Client: The target is a bacterial peptidyl-prolyl cis-trans isomerase: MVAELFAADAPNTVNNFVFLANDGFYDDVIFHRVISGFMIQGGDPTGTGRGGPGYRFNDEPVTRPYDRGTLAMANAGPNTNGSQFFIMHADYPLPPNYTIFGKLTSGEDVVDAIAGAQTGANDRPVDPVAISGVTIAES

The starting binder is this 70-residue miniprotein: RGEETEKAWDEYLDENPDLRDMLENSYDPDSDEPIPDEIADYTEEFIRKVSGGKAQDKNSRFEVEIDLKQ

Predicted structure:
């Protein structure tokens, strides 16, 4: 999957994501919660939904809709961003409580495959898909 | 994997003992309450420091490739 990041919209969120990616923080991390017609969520190194990088930071203003292919930060309420993020599977009317920091330019069909997986309790896939690596290209 | 993240954060707390004290004594990390403004200011500074603050550069563009295991 390939995404453009919205550094102008969410500079602190993008800086955090880029730092974690370059540190290999997301390597072997699964998409632990998937909901067809909604989103796929990952970025927790523990795979439980409760993990993060050991720190939390503020939300940044939401100026875009949550359309298919949008990358946004998962949280536990206002200003609780860590490392967890989600990718929209379909357009979905979420309130503007989740910092949007990017959008897919390719790989929406990959999101479709992940979102369509069989799930058990807590929307956890029976066979979770893991990230092998996240590569940042700056220009 | 993620080792520089953990080390860098711990080193930042060593350099900022007031922050470490606030996190240990005044803030419940299990709470869903918003982080206090003082802690948020520190965390934003930390993120700019470890990332180099590159997203604040108007000429910077970032593309990400997320590769999956089978």
């Amino acid at each position: 999957m390939v995404a453009e990041l919205f550094a102008a919209d969410a500079p602190n969120t993008v800086n955090n994501f880029v730092f974690l990616a370059n540190d290999g923080f997301y390597d072997d991390v699964i998409f632990h919660r998937v909901i067809s017609g909604f989103m796929i969520q990952g970025g927790d190194p523990t795979g439980t939904g409760r993990g993060g990088p050991g720190y939390r930071f503020n939300d940044e203003p939401v100026t875009r809709p949550y359309d298919r292919g949008t990358l946004a930060m998962a949280n536990a309420g206002p200003n609780t961003n860590g490392s967890q993020f989600f990718i929209m599977h379909a357009d979905y009317p979420l309130p503007p409580n989740y910092t949007i920091f990017g959008k897919l330019t390719s790989g929406e069909d990959v999101v479709d495959a992940i979102a369509g997986a069989q799930t058990g309790a807590n929307d956890r896939p029976v066979d979770p898909v893991a990230i092998s690596g996240v590569t940042i290209a700056e220009s | 994997r993620g080792e520089e993240t953990e080390k860098a954060w711990d080193e930042y707390l060593d350099e900022n003992p007031d922050l470490r004290d606030m996190l240990e004594n005044s803030y419940d990390p299990d709470s869903d309450e918003p982080i206090p403004d003082e802690i948020a200011d520190y965390t934003e500074e930390f993120i700019r420091k470890v990332s180099g603050g590159k997203a604040q550069d108007k000429n910077s563009r970032f593309e990400v490739e997320i590769d999956l295991k089978q």

How does it sit?

Consultant: Binder helix 1 lies against target F19 and D23, and helix 3 against target N15 and Y55, while an intervening loop reaches target R56. The binder's C-terminal strand makes backbone hydrogen bonds with both ends of the target chain. All structures and binding effects here are computed estimates, untested by experiment.

Client: What does E3K do in helix 1?

Consultant: It is predicted to be tolerated, leaving the parent, the best design so far, unchanged. Both side chains only graze target D23, which may explain why reversing the charge matters little.

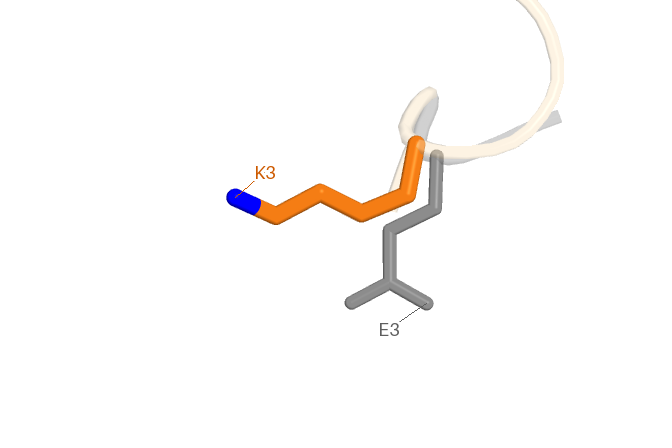
E3K, with no target residue near enough to draw; close-ups show old side chains in gray, new ones in orange and target residues in blue. These views use one predicted model apiece and draw its polar contacts as dashes; the description keeps to bonds found in a majority of the models.

Client: What about R1S at the N-terminus, with E4M and A8L in helix 1?

Consultant: This design is predicted to be strongly advantageous and becomes the parent. Binder S1 trades arginine's salt bridge with target D28 for a backbone hydrogen bond with target G24. Methionine removes a negative charge beside target D23, and leucine reaches target F19, which alanine did not steadily touch. Less repulsion and more hydrophobic contact could both help, but their shares are unknown.

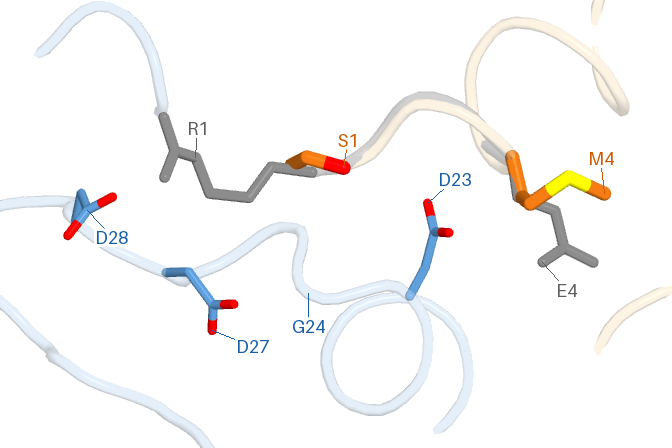
R1S and E4M with target D23, G24, D27 and D28.

Client: And I47L in helix 3?

Consultant: The prediction is that it is severely damaging. Leucine keeps isoleucine's contacts with target N16, Y55 and F57 but loses N15. Binder K54 also loses its hydrogen bond to that residue, and contacts gained elsewhere do not compensate. The site seems to favor isoleucine's shape, beyond its hydrophobicity.

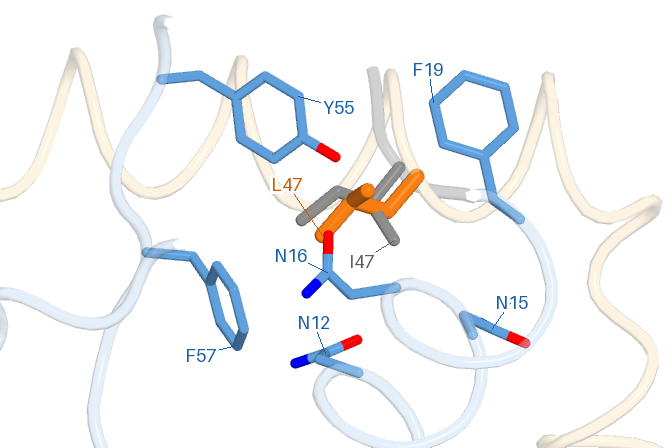
I47L with target N12, N15, N16, F19, Y55 and F57.

Client: How do P29V in the loop, T43V in helix 3 and E63R in the strand fare?

Consultant: Together they are predicted to be advantageous, and all three carry forward. Binder V29 rests on target Y55 and R56 and hydrogen-bonds to the latter, where the parent's proline had no steady contact. Binder V43 exchanges threonine's hydrogen bond to target R56 for contact with Y55, while position 63 keeps its contacts. Nonpolar packing around the tyrosine may help, though no mutation is isolated.

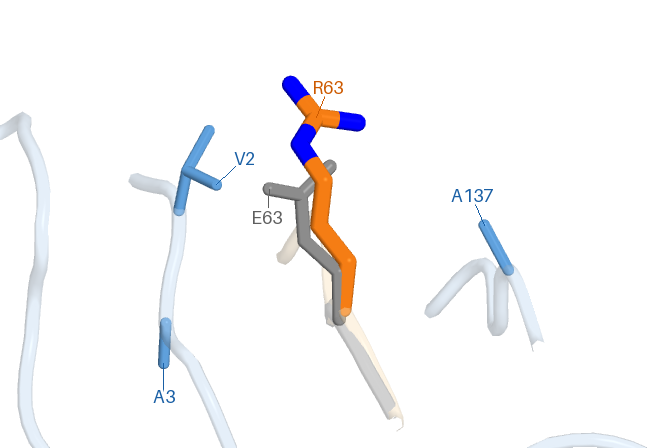
E63R with target V2, A3 and A137.

Client: Take the loop mutations P34F, G53Y and A55H.

Consultant: They are predicted to be very damaging. Binder A55 nestles against target A7, P11 and V14, whereas histidine touches only N15, suggesting limited room. Phenylalanine loosens proline's contact with target P78, the tyrosine finds no steady partner, and binder V29 loses its contacts.

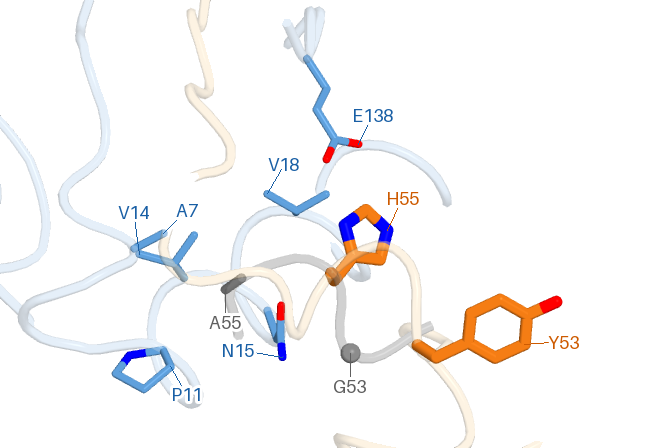
A55H and G53Y with target A7, P11, V14, N15, V18 and E138.

Client: What happens with E44M and V50L in helix 3, plus G53H just beyond?

Consultant: The set is predicted to be highly damaging, with no reliable placement on the target. In the parent, binder E44 touches target N12, V50 meets target F19, and G53 brushes target N15. Without a dependable pose, contacts cannot identify the cause.

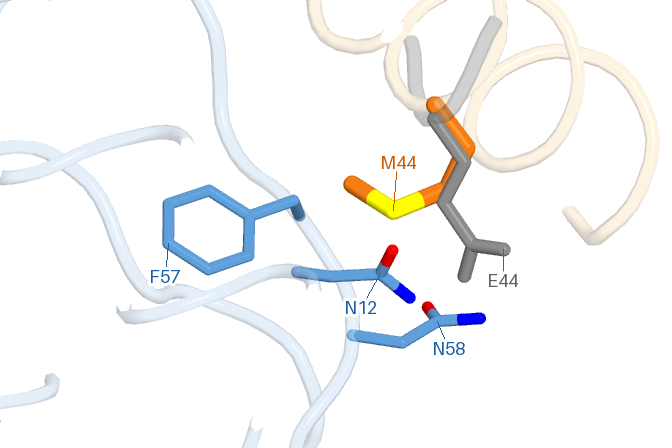
E44M with target N12, F57 and N58.

Client: And V29I, I47H and the loop mutation Q56M?

Consultant: Here the predicted effect is severely damaging. Binder I29 keeps valine's contacts. Histidine hydrogen-bonds to target N15 and N16 but no longer packs against N15, and methionine cannot make glutamine's hydrogen bonds to target N12 and N15. Disturbing this asparagine patch is a plausible cause.

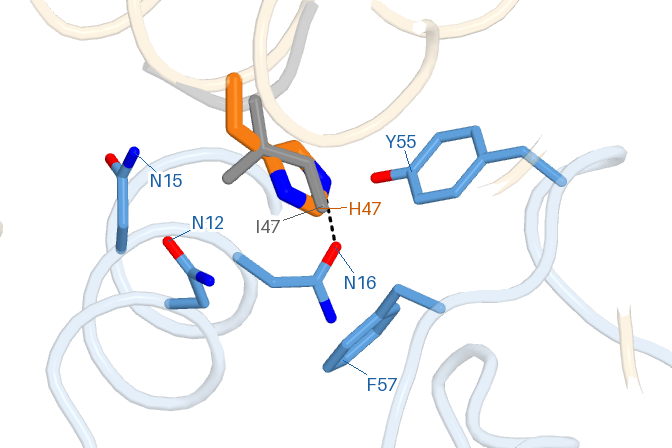
I47H with target N12, N15, N16, Y55 and F57.

Client: What does Q56S do alone?

Consultant: It is predicted to be damaging. The shorter serine still hydrogen-bonds to target N15 but loses P11 and N12. That may be the cost here, although it does not establish that those contacts are essential.

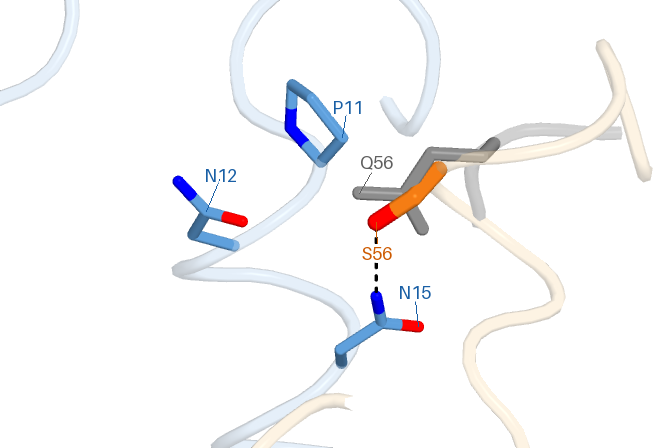
Q56S with target P11, N12 and N15.

Client: How about M4I, Q56N and R63K?

Consultant: This combination is predicted to be very damaging. Isoleucine touches target D23 without methionine's backbone hydrogen bond, and binder G2 loses its bond there too. Asparagine retains only target N15, while lysine preserves arginine's contacts. A loosened N-terminus may contribute.

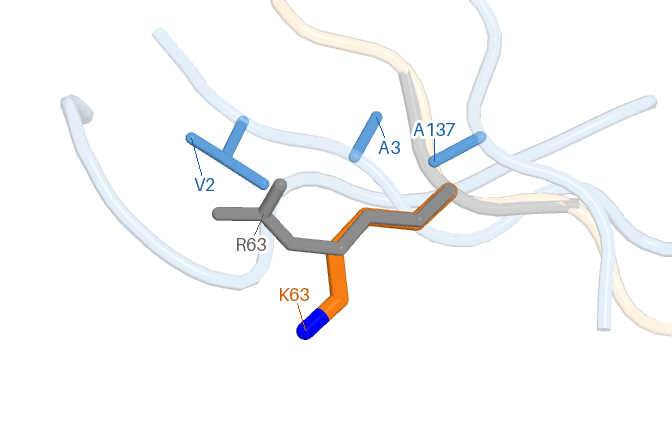
R63K with target V2, A3 and A137.

Client: What of T5A in helix 1, E33A in the loop and L68V in the strand?

Consultant: They are predicted to be tolerated, so the parent stays. Binder A5 keeps target F19 and the backbone bond to D23, but loses L20, F25 and the hydroxyl's hydrogen bond. Position 33 skims target T80 either way. Valine touches target I114 instead of M1, V129 and I131.

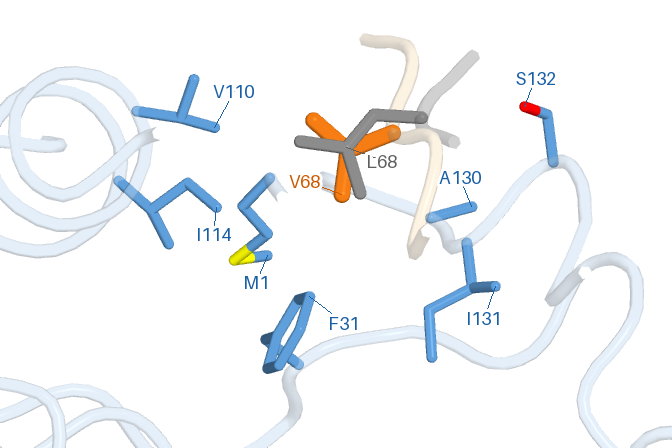
L68V with target M1, F31, V110, I114, A130, I131 and S132.

Client: And L68V by itself?

Consultant: It is predicted to be tolerated, with no gain to carry forward. Valine again shifts to target I114, so this hydrophobic patch appears to accept either side chain.

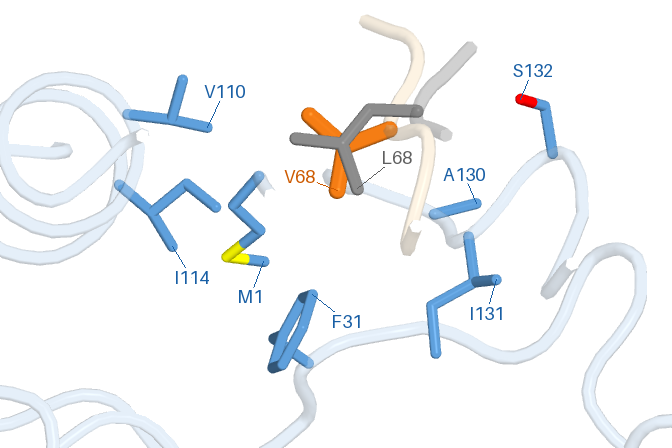
L68V alone, with target M1, F31, V110, I114, A130, I131 and S132.

Client: Consider I47G, with K54M in the loop and I66V in the strand.

Consultant: The design is predicted to be severely damaging and has no trustworthy pose. Glycine removes the side chain lying on target Y55 and F57, methionine cannot form lysine's salt bridge with target E138, and valine offers less bulk to target M1, I131 and V134. Any of these could matter.

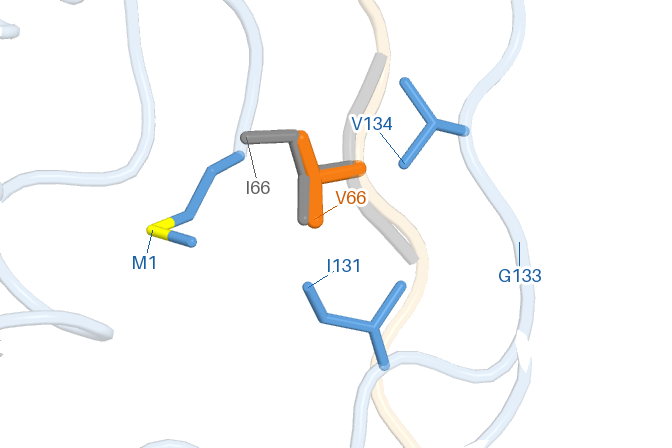
I66V with target M1, I131, G133 and V134.

Client: What about the reversion S1R?

Consultant: It is predicted to be strongly damaging. In this parent, serine lightly touches target D23, G24 and F25, whereas arginine lies against target D27 and hydrogen-bonds to its backbone. Those contacts do not explain the drop, but the comparison favors serine.

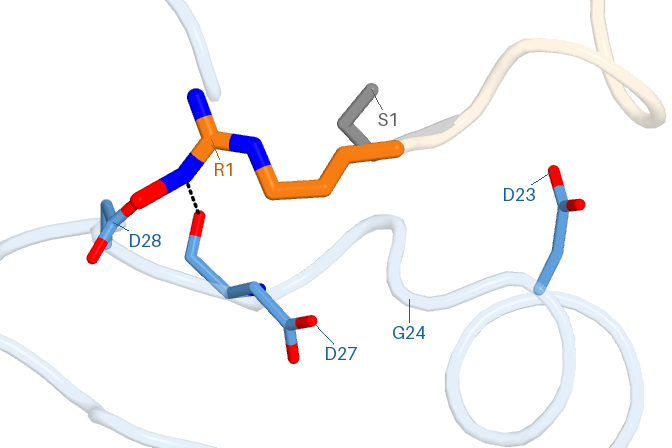
S1R with target D23, G24, D27 and D28.

Client: And G2R near the N-terminus, F46R in helix 3 and A55W?

Consultant: Predictions rate these as highly damaging, with no dependable binding pose. Binder G2 normally bonds to the backbone of target D23, F46 rests on target Y55, and A55 sits beside target P11. Crowding or lost aromatic packing could be responsible.

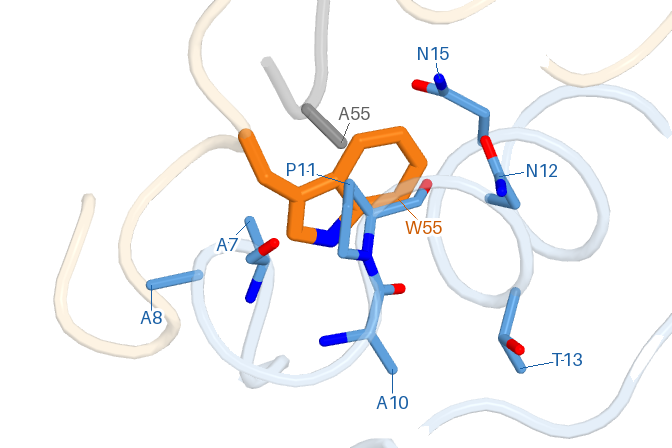
A55W laid onto the parent's pose, with target A7, A8, A10, P11, N12, T13 and N15.

Client: How do G2W, E44Y and the strand mutation V64N compare?

Consultant: As a group they are predicted to be very damaging. Tryptophan reaches target F25, P45 and T46, but binder positions 2 and 4 lose their bonds to target D23. Tyrosine adds target N58 to its N12 contact. Asparagine keeps the strand pairing but loses target I136 and puts a polar group against target L5 and F17, probably a poor match.

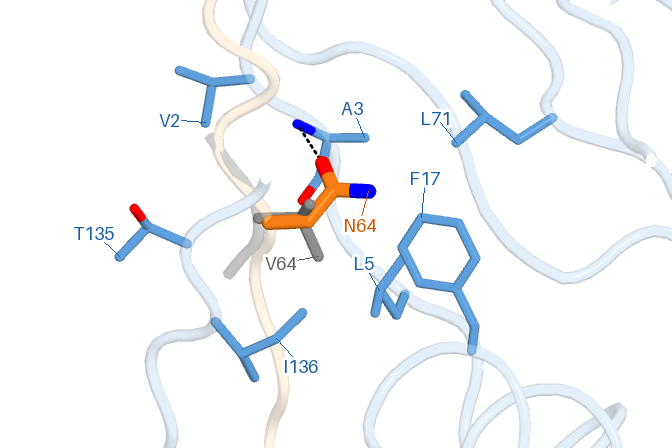
V64N with target V2, A3, L5, F17, L71, T135 and I136.

Client: What about M4Y and Q56D, with D67E in the strand?

Consultant: These are predicted to be tolerated, and the parent stands. Tyrosine loses the backbone bond to target D23, while glutamate keeps the bonds to target S132 and G133. Aspartate holds only target N15, as serine did, so lost contacts alone cannot explain the results at binder position 56.

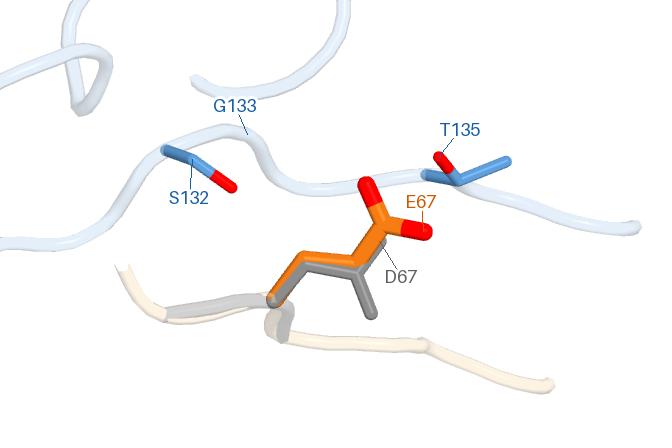
D67E with target S132, G133 and T135.

Client: And I35V in the loop?

Consultant: It is predicted to be advantageous and becomes the parent. Valine keeps isoleucine's contacts with target R56 and N79, including the backbone bond to N79, and adds F57. The smaller side chain may let the loop settle closer.

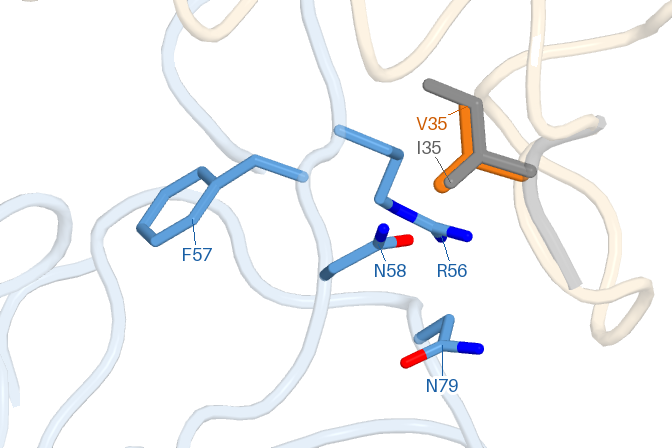
I35V with target R56, F57, N58 and N79.

Client: Which design is best overall?

Consultant: The one carrying R1S, E4M, A8L, P29V, I35V, T43V and E63R. It has a confidently modelled interface and is predicted to be strongly advantageous over the start: SGEMTEKLWDEYLDENPDLRDMLENSYDVDSDEPVPDEIADYVEEFIRKVSGGKAQDKNSRFRVEIDLKQ

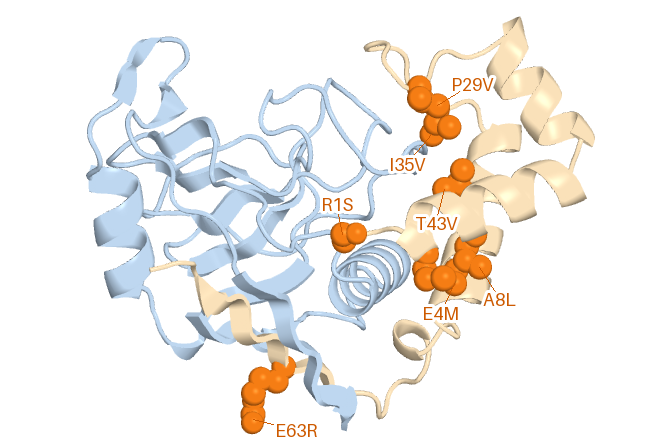
The final complex, with the target pale blue, the binder pale orange and side chains that differ from the start as orange spheres.

Client: What does this target want from a binder?

Consultant: The predictions favor nonpolar side chains around target F19, Y55 and F57, supplied by binder L8, W9, V35, V43, F46, I47 and V50. They also favor a paired strand with hydrophobic residues at binder positions 62, 64, 66 and 68, although F62 is never varied and position 68 accepts leucine or valine. Near target D23, the best design has small residues at binder positions 1 and 2 and an uncharged one at 4. Around target N15 and E138, it keeps binder K54, a small A55 and a hydrogen-bonding Q56.

Single mutations give the clearest preferences: serine over arginine at binder position 1, valine over isoleucine at 35, isoleucine over leucine at 47, and glutamine over serine at 56. More tentatively, since the evidence comes from combined mutations, the predictions favor avoiding bulk at binder positions 2, 53 and 55, charge at 46, and a polar side chain at 64.